The target is a bacterial gamma-glutamylcyclotransferase AIG2-like domain-containing protein.

Target sequence: MNIVECLFSYGTLQNTSVQLETFGRKLEGHADQLLGHKLEMVEICDVDVVALSGETHHPIAVVSKDKNDFVSGVIFEITPEELAQSDEYEVNEYKRVMGEFKSGQKAWVYVQA

Starting antibody Fv, with heavy (HC) and light (LC) chains each numbered sequentially: VH: QVQLQESGPGLVKPSETLSLTCTVSGFKVEDGVWHWVRQAPGKGLEWLGVILGDGKAYYNTPFTSRLTISVDTSKNQFSLKLSSVTAADTAVYYCAREYLRALDHWGQGTLVTVSS VL: EIVLTQSPDFQSVTPKEKVTITCRASQSVRKYLHWYQQKPDQSPKLLIKHATTLESGIPSRFSGSGSGTDFTLTINSLEAEDAATYYCQQQYRYPWTFGQGTKLEIK

Backbone model:
Amino acid sequence: MNIVECLFSYGTLQNTSVQLETFGRKLEGHADQLLGHKLEMVEICDVDVVALSGETHHPIAVVSKDKNDFVSGVIFEITPEELAQSDEYEVNEYKRVMGEFKSGQKAWVYVQA
Amino acid sequence: QVQLQESGPGLVKPSETLSLTCTVSGFKVEDGVWHWVRQAPGKGLEWLGVILGDGKAYYNTPFTSRLTISVDTSKNQFSLKLSSVTAADTAVYYCAREYLRALDHWGQGTLVTVSS
Amino acid sequence: EIVLTQSPDFQSVTPKEKVTITCRASQSVRKYLHWYQQKPDQSPKLLIKHATTLESGIPSRFSGSGSGTDFTLTINSLEAEDAATYYCQQQYRYPWTFGQGTKLEIK
Repeated sequence: MNIVECLFSYGTLQNTSVQLETFGRKLEGHADQLLGHKLEMVEICDVDVVALSGETHHPIAVVSKDKNDFVSGVIFEITPEELAQSDEYEVNEYKRVMGEFKSGQKAWVYVQA
Repeated sequence: QVQLQESGPGLVKPSETLSLTCTVSGFKVEDGVWHWVRQAPGKGLEWLGVILGDGKAYYNTPFTSRLTISVDTSKNQFSLKLSSVTAADTAVYYCAREYLRALDHWGQGTLVTVSS
Repeated sequence: EIVLTQSPDFQSVTPKEKVTITCRASQSVRKYLHWYQQKPDQSPKLLIKHATTLESGIPSRFSGSGSGTDFTLTINSLEAEDAATYYCQQQYRYPWTFGQGTKLEIK
């Protein structure tokens, strides 16, 4: 396993079944907090995603005007190929950026596009 | 280093249950995603179903009433049971691992013949 | 169900020739299209994943292209050992499906 990337999840990638379906393996991770962001609920517009998930809305991290806002979740250690697969799992409503965390760690995170 | 090996009876009588086991080495069965695929003599590949290491399974539509896939973490195995078999179920049965949505490791296959 | 149609069903080929096999999906599978090689009396072997990515240990004469509905497997300078049946497969939507296969034989 060629682990060289960190990916923060505040959503469904924390679920073991989703990890297995997306990557083909269970991931290892640790809790952290994404700084300067807050969660908002947004409508899922992609009919394939709605059909697969059964959800019409989902939380999405957005940059907050209040620097004290944060989003709790889990940072996973993954390979570059797994990061590319995660990009395919995430829908058009997200973009991937490097985030800053309470621990001082940096990790990739999907935020509002 | 992941290796898969099918085992089970090569001959099954019509109307009975076909039962196969795949033994996994080099990877924990509970951490992976595991498929069964079959190939009738002279024919193409047919996807039967998948089981996730946490026990969640999905089956191809024609098999939903007859097929059960299960995981045994204590033996590091997953298995297939196909009930009410007919001659149409005669095939080579393969187990395979999914990684990043592709089947990257396959067992050697085992022929199961359904005959009286 | 997503149907994968391969072309041709069969091709007799000369070593060192360039060979092209196509796979057409009945609806988009994005890049979730994989290619497998199966030699006589052997299990399938993964060649190309996600339409274009060569699996580790596969000779560079194999390549894949396409996305959406139209995909191609190319063998640049065919070797005798490449005589086999080739299958495309999609894992975009249930049920996961295979193409009917393309058999390559050496002249």

All structures, and all effects of mutations on binding, are computed rather than measured.

## Mutant 1: HC Arg101Glu

HC Arg101Glu, in CDR-H3, is expected to lower affinity for the target sharply. The arginine donates a hydrogen bond to the backbone of target Glu21, whereas the mutant cannot be placed reliably on the target. Glutamate cannot donate that bond, and its negative charge probably suits this acidic surface poorly. The starting sequence remains the working design.

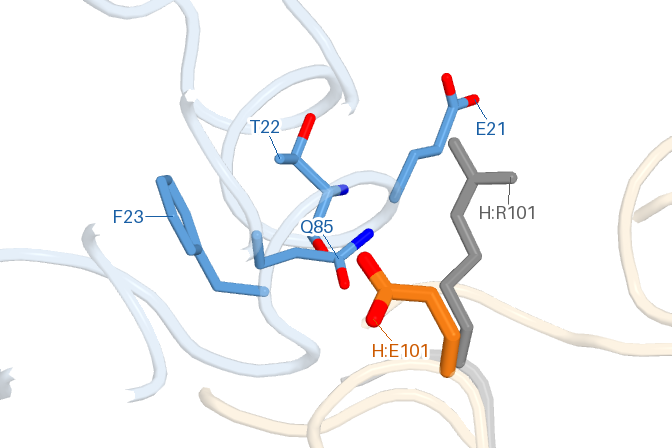
HC Arg101Glu overlaid on the earlier design's pose, with the old side chain gray, the new one orange, and target Glu21, Thr22, Phe23 and Gln85 blue. The close-ups each come from a single predicted structure, whose polar contacts are dashed; the text goes by what most predictions agree on, which may be fewer bonds.

## Mutant 2: HC Glu98His

If HC Glu98His is made in CDR-H3, binding is likely to be comparable. Glutamate only grazes target Glu21 and Gly24, and histidine is just as marginal against these and target Leu20. Neither side chain appears to contribute much, and the mutation is not kept.

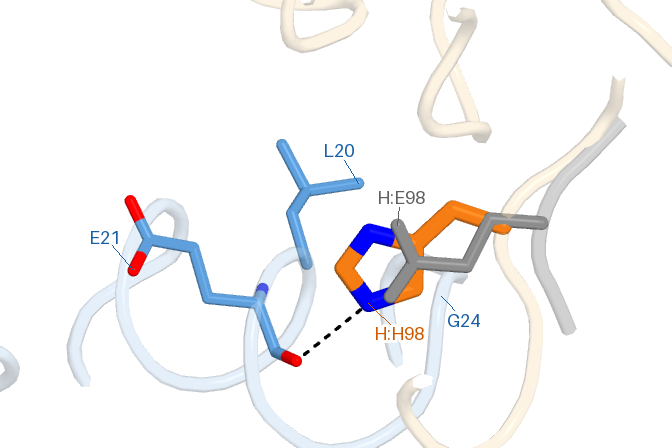
HC Glu98His with target Leu20, Glu21 and Gly24.

## Mutant 3: HC Arg101Lys

The binder bearing HC Arg101Lys is predicted to engage the target more tightly than the working design does. Lysine preserves both the positive charge and the hydrogen bond to the backbone of target Glu21. Its compact amine may fit better than the broad guanidinium group, although the unchanged contact does not explain the gain. The mutation enters the working design.

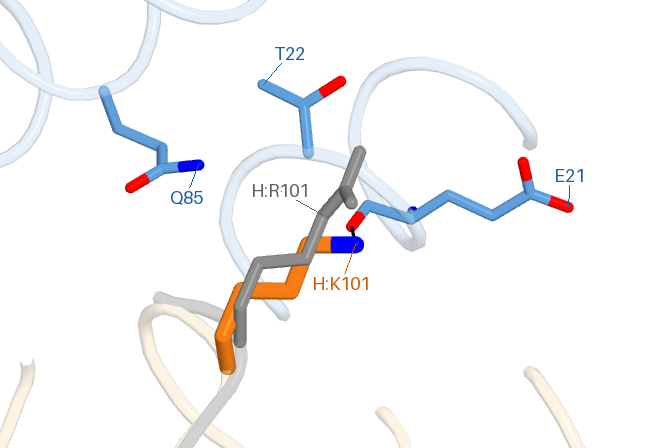
HC Arg101Lys with target Glu21, Thr22 and Gln85.

## Mutant 4: LC Lys49Arg/His50Gln

LC Lys49Arg/His50Gln is expected to reduce affinity greatly. In the working design, the framework residue LC Lys49 forms a salt bridge with target Glu81, and LC His50 in CDR-L2 brushes target Gln85. The mutant yields no dependable binding pose. Since arginine retains the charge, its bulkier head group or the loss of the histidine ring may be responsible, but the two effects cannot be separated. Both mutations are dropped.

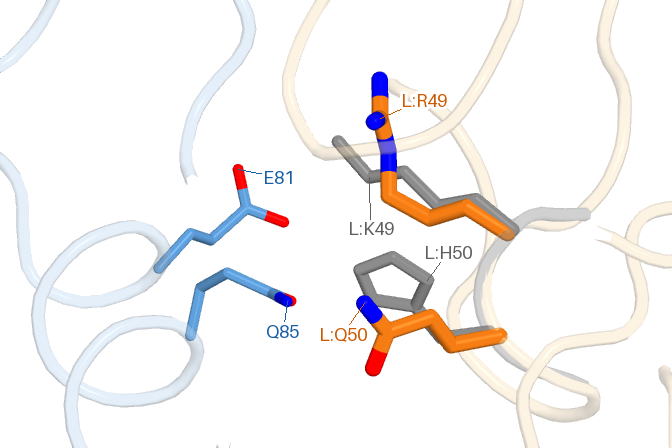
LC Lys49Arg/His50Gln overlaid on the earlier design's pose, with target Glu81 and Gln85.

## Mutant 5: HC Asp54Glu

With HC Asp54Glu in CDR-H2, binding is likely to stay about the same. Both acids hydrogen-bond to target Ser17 and rest against target Leu20, and the longer glutamate also packs against that serine. The site seems to accommodate an extra methylene without benefiting from it, and the working design retains aspartate.

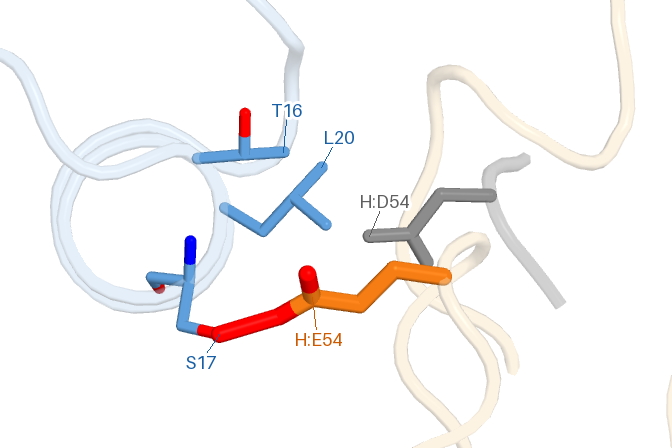
HC Asp54Glu with target Thr16, Ser17 and Leu20.

## Mutant 6: HC Asp31Asn

The binder bearing HC Asp31Asn, in CDR-H1, is predicted to hold the target about as tightly as the working design does. Either residue lies against target Lys26 and shares a backbone-to-backbone hydrogen bond with it. That bond needs no side-chain charge, which plausibly explains why the neutral amide serves equally well. The mutation is not carried forward.

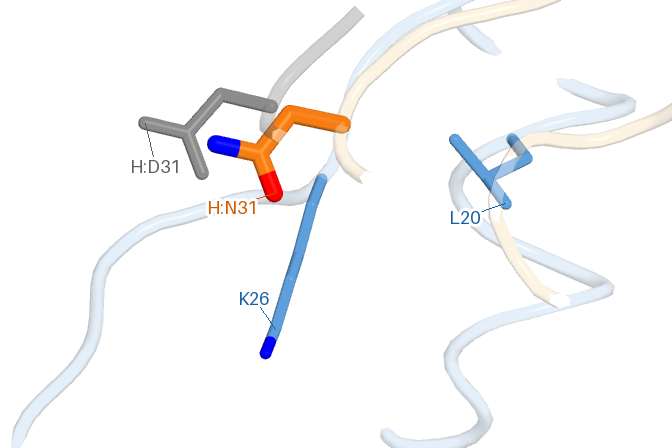
HC Asp31Asn with target Leu20 and Lys26.

## Mutant 7: LC Tyr94Arg

LC Tyr94Arg, in CDR-L3, is expected to raise affinity for the target. Neither tyrosine nor arginine makes a persistent target contact in this comparison, so direct interactions do not account for the result. An added positive charge may complement the target's acidic face at longer range. This mutant becomes the working design.

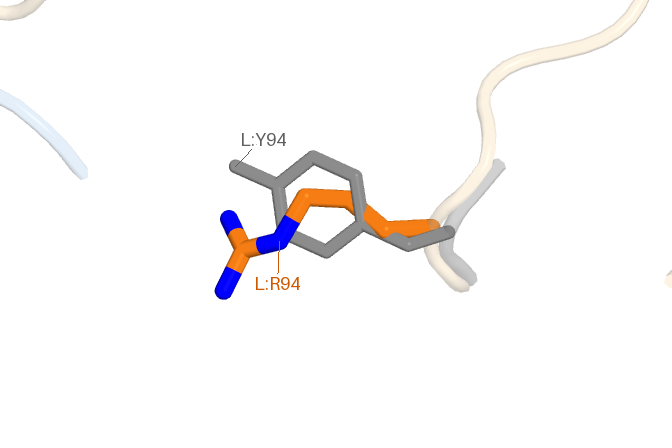
LC Tyr94Arg, with no target residue close enough to be drawn.

## Mutant 8: HC Gly32Gln/LC Trp96Ser

If HC Gly32Gln/LC Trp96Ser is introduced, binding is likely to be comparable. HC Gly32 in CDR-H1 skims target Leu20 and Gly24, and glutamine extends this light contact to target Arg25. LC position 96 in CDR-L3 has no stable target contact as either tryptophan or serine. Elsewhere, the hydrogen bond from HC Tyr58 to target Glu21 disappears without evident net cost. The working design is unchanged.

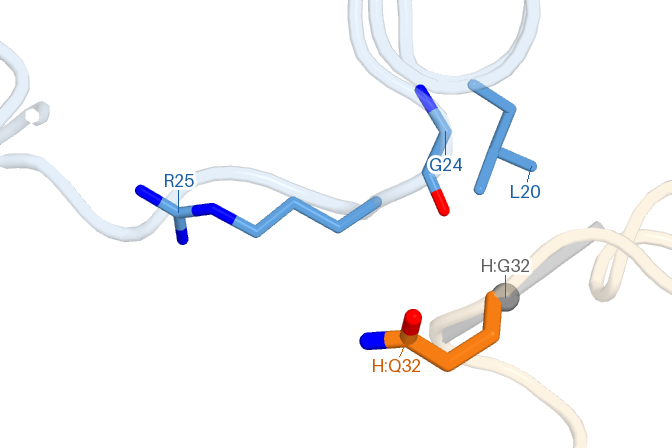
HC Gly32Gln with target Leu20, Gly24 and Arg25.

## Mutant 9: LC Ala51Ile

The binder carrying LC Ala51Ile, in CDR-L2, is modelled as binding about as tightly as the working design. Neither residue contacts the target consistently. Two interactions are lost elsewhere: the hydrogen bond from HC Lys101 to the backbone of target Glu21, and the salt bridge from LC Arg30 to target Glu88. The outcome does not reflect these losses, which suggests that neither bond is decisive in itself. Alanine is retained.

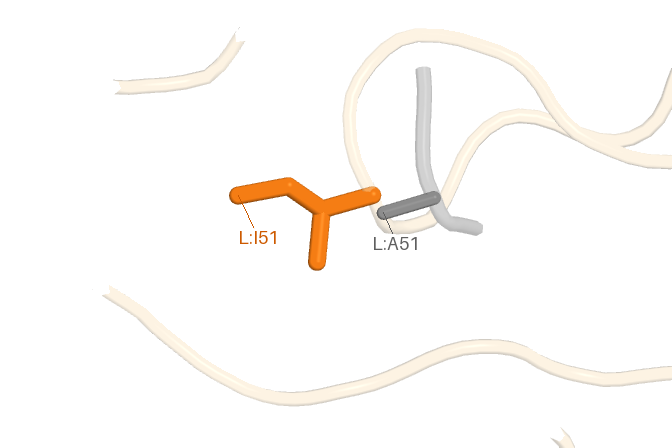
LC Ala51Ile, with no target residue near enough to be shown.

## Mutant 10: HC Leu52Lys/Gly53Met

HC Leu52Lys/Gly53Met, in CDR-H2, is expected to lower affinity by a wide margin. The leucine packs against target Ser17, Leu20 and Glu21. Lysine keeps only the packing with target Leu20 and forms a salt bridge with target Glu21, while methionine, like the glycine before it, hardly reaches target Leu20. HC Lys101 also gains a salt bridge to target Glu21, but the hydrogen bonds from HC Tyr58 to target Glu21 and from LC Tyr32 to target Gln85 are lost.

The new charge pairs apparently fail to offset reduced packing, or possible loop strain from replacing glycine. Either mutation could be the cause, and neither is kept.

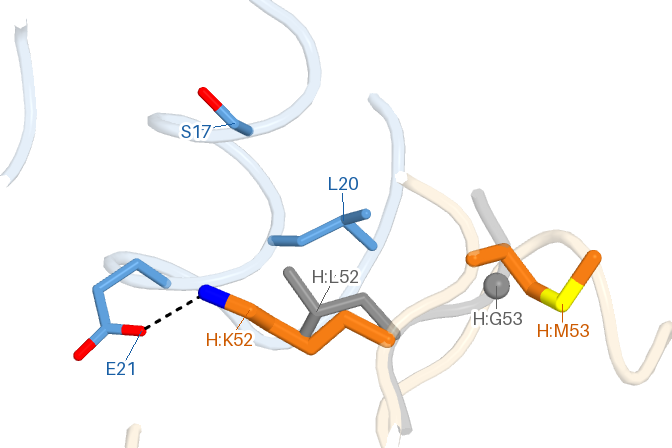
HC Leu52Lys/Gly53Met with target Ser17, Leu20 and Glu21.

## Mutant 11: HC Lys101Gly

If HC Lys101Gly is made, binding is likely to be far poorer. Glycine gives up the hydrogen bond to the backbone of target Glu21 and makes no lasting contact in its place. LC Tyr32 also loses its bond to target Gln85. Taken with the glutamate and arginine results, this suggests that the position needs a long, positively charged side chain. Lysine stays.

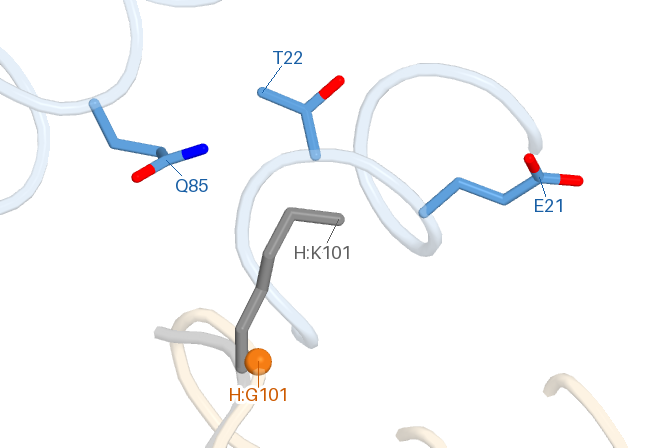
HC Lys101Gly with target Glu21, Thr22 and Gln85.

## Mutant 12: HC Ala57Thr/LC Arg30Ser

The binder bearing HC Ala57Thr/LC Arg30Ser is predicted to engage the target about as tightly as the working design does. HC position 57 in CDR-H2 has no sustained target contact before or after. In CDR-L1, serine removes the salt bridge between LC Arg30 and target Glu88 and supplies no replacement. The bridge therefore appears dispensable, unless the threonine compensates indirectly. The pair is not adopted.

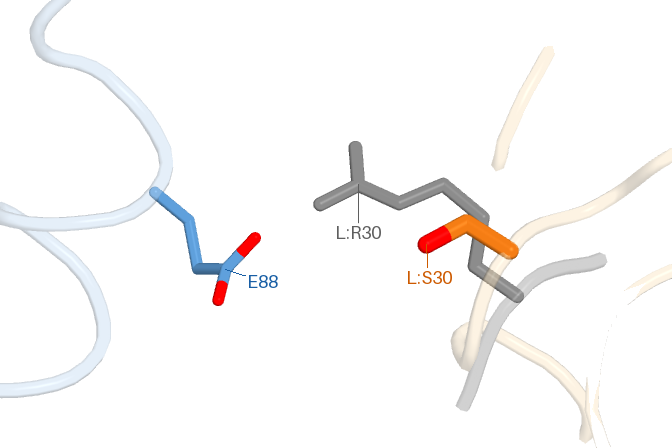
LC Arg30Ser with target Glu88.

## Mutant 13: HC Tyr99Thr

HC Tyr99Thr, in CDR-H3, is expected to weaken affinity severely. Tyrosine packs against target Phe23, Arg25 and Glu82 and hydrogen-bonds to the last of these, whereas threonine makes only glancing contact with target Phe23 and Gly24. Although threonine also carries a hydroxyl, it probably lacks the reach and broad surface of the aromatic ring. The working design keeps tyrosine.

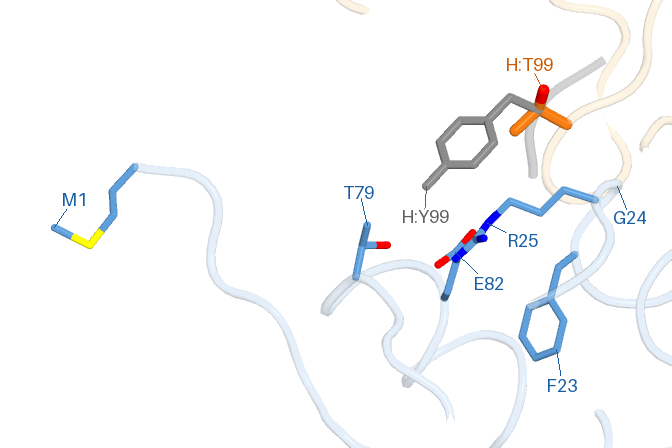
HC Tyr99Thr with target Met1, Phe23, Gly24, Arg25, Thr79 and Glu82.

## Mutant 14: HC Gly32Trp/LC Trp96Ser

With HC Gly32Trp/LC Trp96Ser, binding is likely to be better. Where glycine only skims target Leu20 and Gly24, the new tryptophan packs against target Arg25, and LC position 96 still has no stable target contact. HC Val33 gains a backbone-to-backbone hydrogen bond with target Gly24, and HC Lys56 gains a hydrogen bond to target Ser17. In exchange, HC Leu52 no longer packs against target Ser17, and HC Tyr58 loses its bond to target Glu21.

This mutant differs from mutant 8 only at HC position 32, so its advantage over that mutant belongs to tryptophan, whose flat ring plausibly suits an arginine partner. LC Trp96Ser is not tested alone. Both mutations enter the working design.

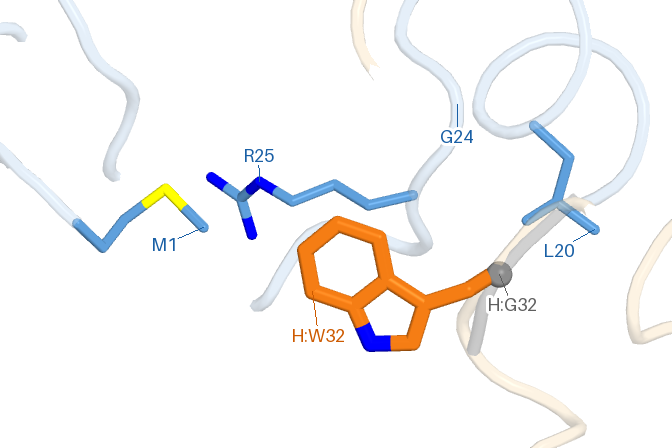
HC Gly32Trp with target Met1, Leu20, Gly24 and Arg25.

## Mutant 15: HC Asp31Trp/Leu100Ser

The binder bearing HC Asp31Trp/Leu100Ser is predicted to engage the target less tightly than the working design does. In CDR-H1, tryptophan preserves the contacts with target Lys26 and packs against target Glu28, where aspartate places a like charge. In CDR-H3, serine keeps the backbone bond to target Phe23 but trades leucine's packing against target Phe23, Glu81, Glu82 and Gln85 for hydrogen bonds to target Glu81 and Gln85.

Elsewhere, HC Leu52 and HC Tyr58 recover the contacts lost in mutant 14, and LC Lys31 switches from packing to a salt bridge with target Glu88. HC Val33 loses its backbone bond to target Gly24, and HC Tyr99 its packing against target Glu82. Lost CDR-H3 packing may outweigh the polar gains, although neither mutation is isolated. Both are dropped.

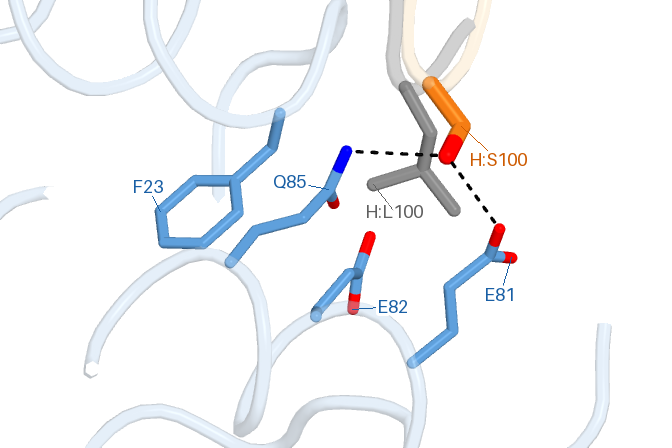
HC Leu100Ser with target Phe23, Glu81, Glu82 and Gln85.

## Final design and target preferences

The best design overall is mutant 14, which carries HC Gly32Trp/Arg101Lys and LC Tyr94Arg/Trp96Ser. It is predicted to bind far better than the starting Fv, and its interface is modelled with confidence.

Final sequence: VH: QVQLQESGPGLVKPSETLSLTCTVSGFKVEDWVWHWVRQAPGKGLEWLGVILGDGKAYYNTPFTSRLTISVDTSKNQFSLKLSSVTAADTAVYYCAREYLKALDHWGQGTLVTVSS VL: EIVLTQSPDFQSVTPKEKVTITCRASQSVRKYLHWYQQKPDQSPKLLIKHATTLESGIPSRFSGSGSGTDFTLTINSLEAEDAATYYCQQQYRRPSTFGQGTKLEIK

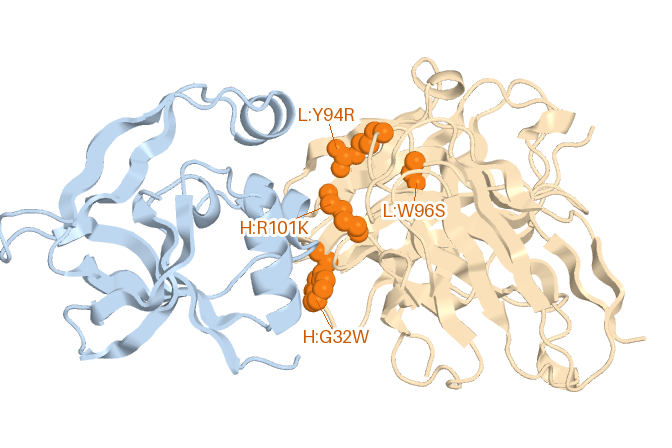
The final complex, with the target pale blue, the binder pale orange and the side chains that differ from the start as orange spheres.

The predictions favor an interface centered on CDR-H3. It places an aromatic residue at HC 99 against target Arg25 and Glu82, probably needs a hydrophobic one at HC 100 against target Phe23, and takes a cation at HC 101, preferably lysine, beside target Glu21. Tryptophan at HC 32 adds packing against target Arg25, while HC Val33 and HC Leu52 cover target Leu20.

Positive LC residues appear to suit the surrounding acids. In the final model, LC Lys49 pairs with target Glu81, LC Arg93 with target Asp48, and LC Arg94 now reaches target Glu21. The bridge from LC Arg30 to target Glu88 seems to matter little, and the single mutations at HC 31, HC 54, HC 98 and LC 51 are tolerated.

The predictions argue against an acid or glycine at HC 101 and a small side chain at HC 99. On the evidence of paired mutations, they also favor preserving HC Leu52/Gly53 and LC Lys49/His50, and avoiding the exchange of leucine packing for added polar bonds.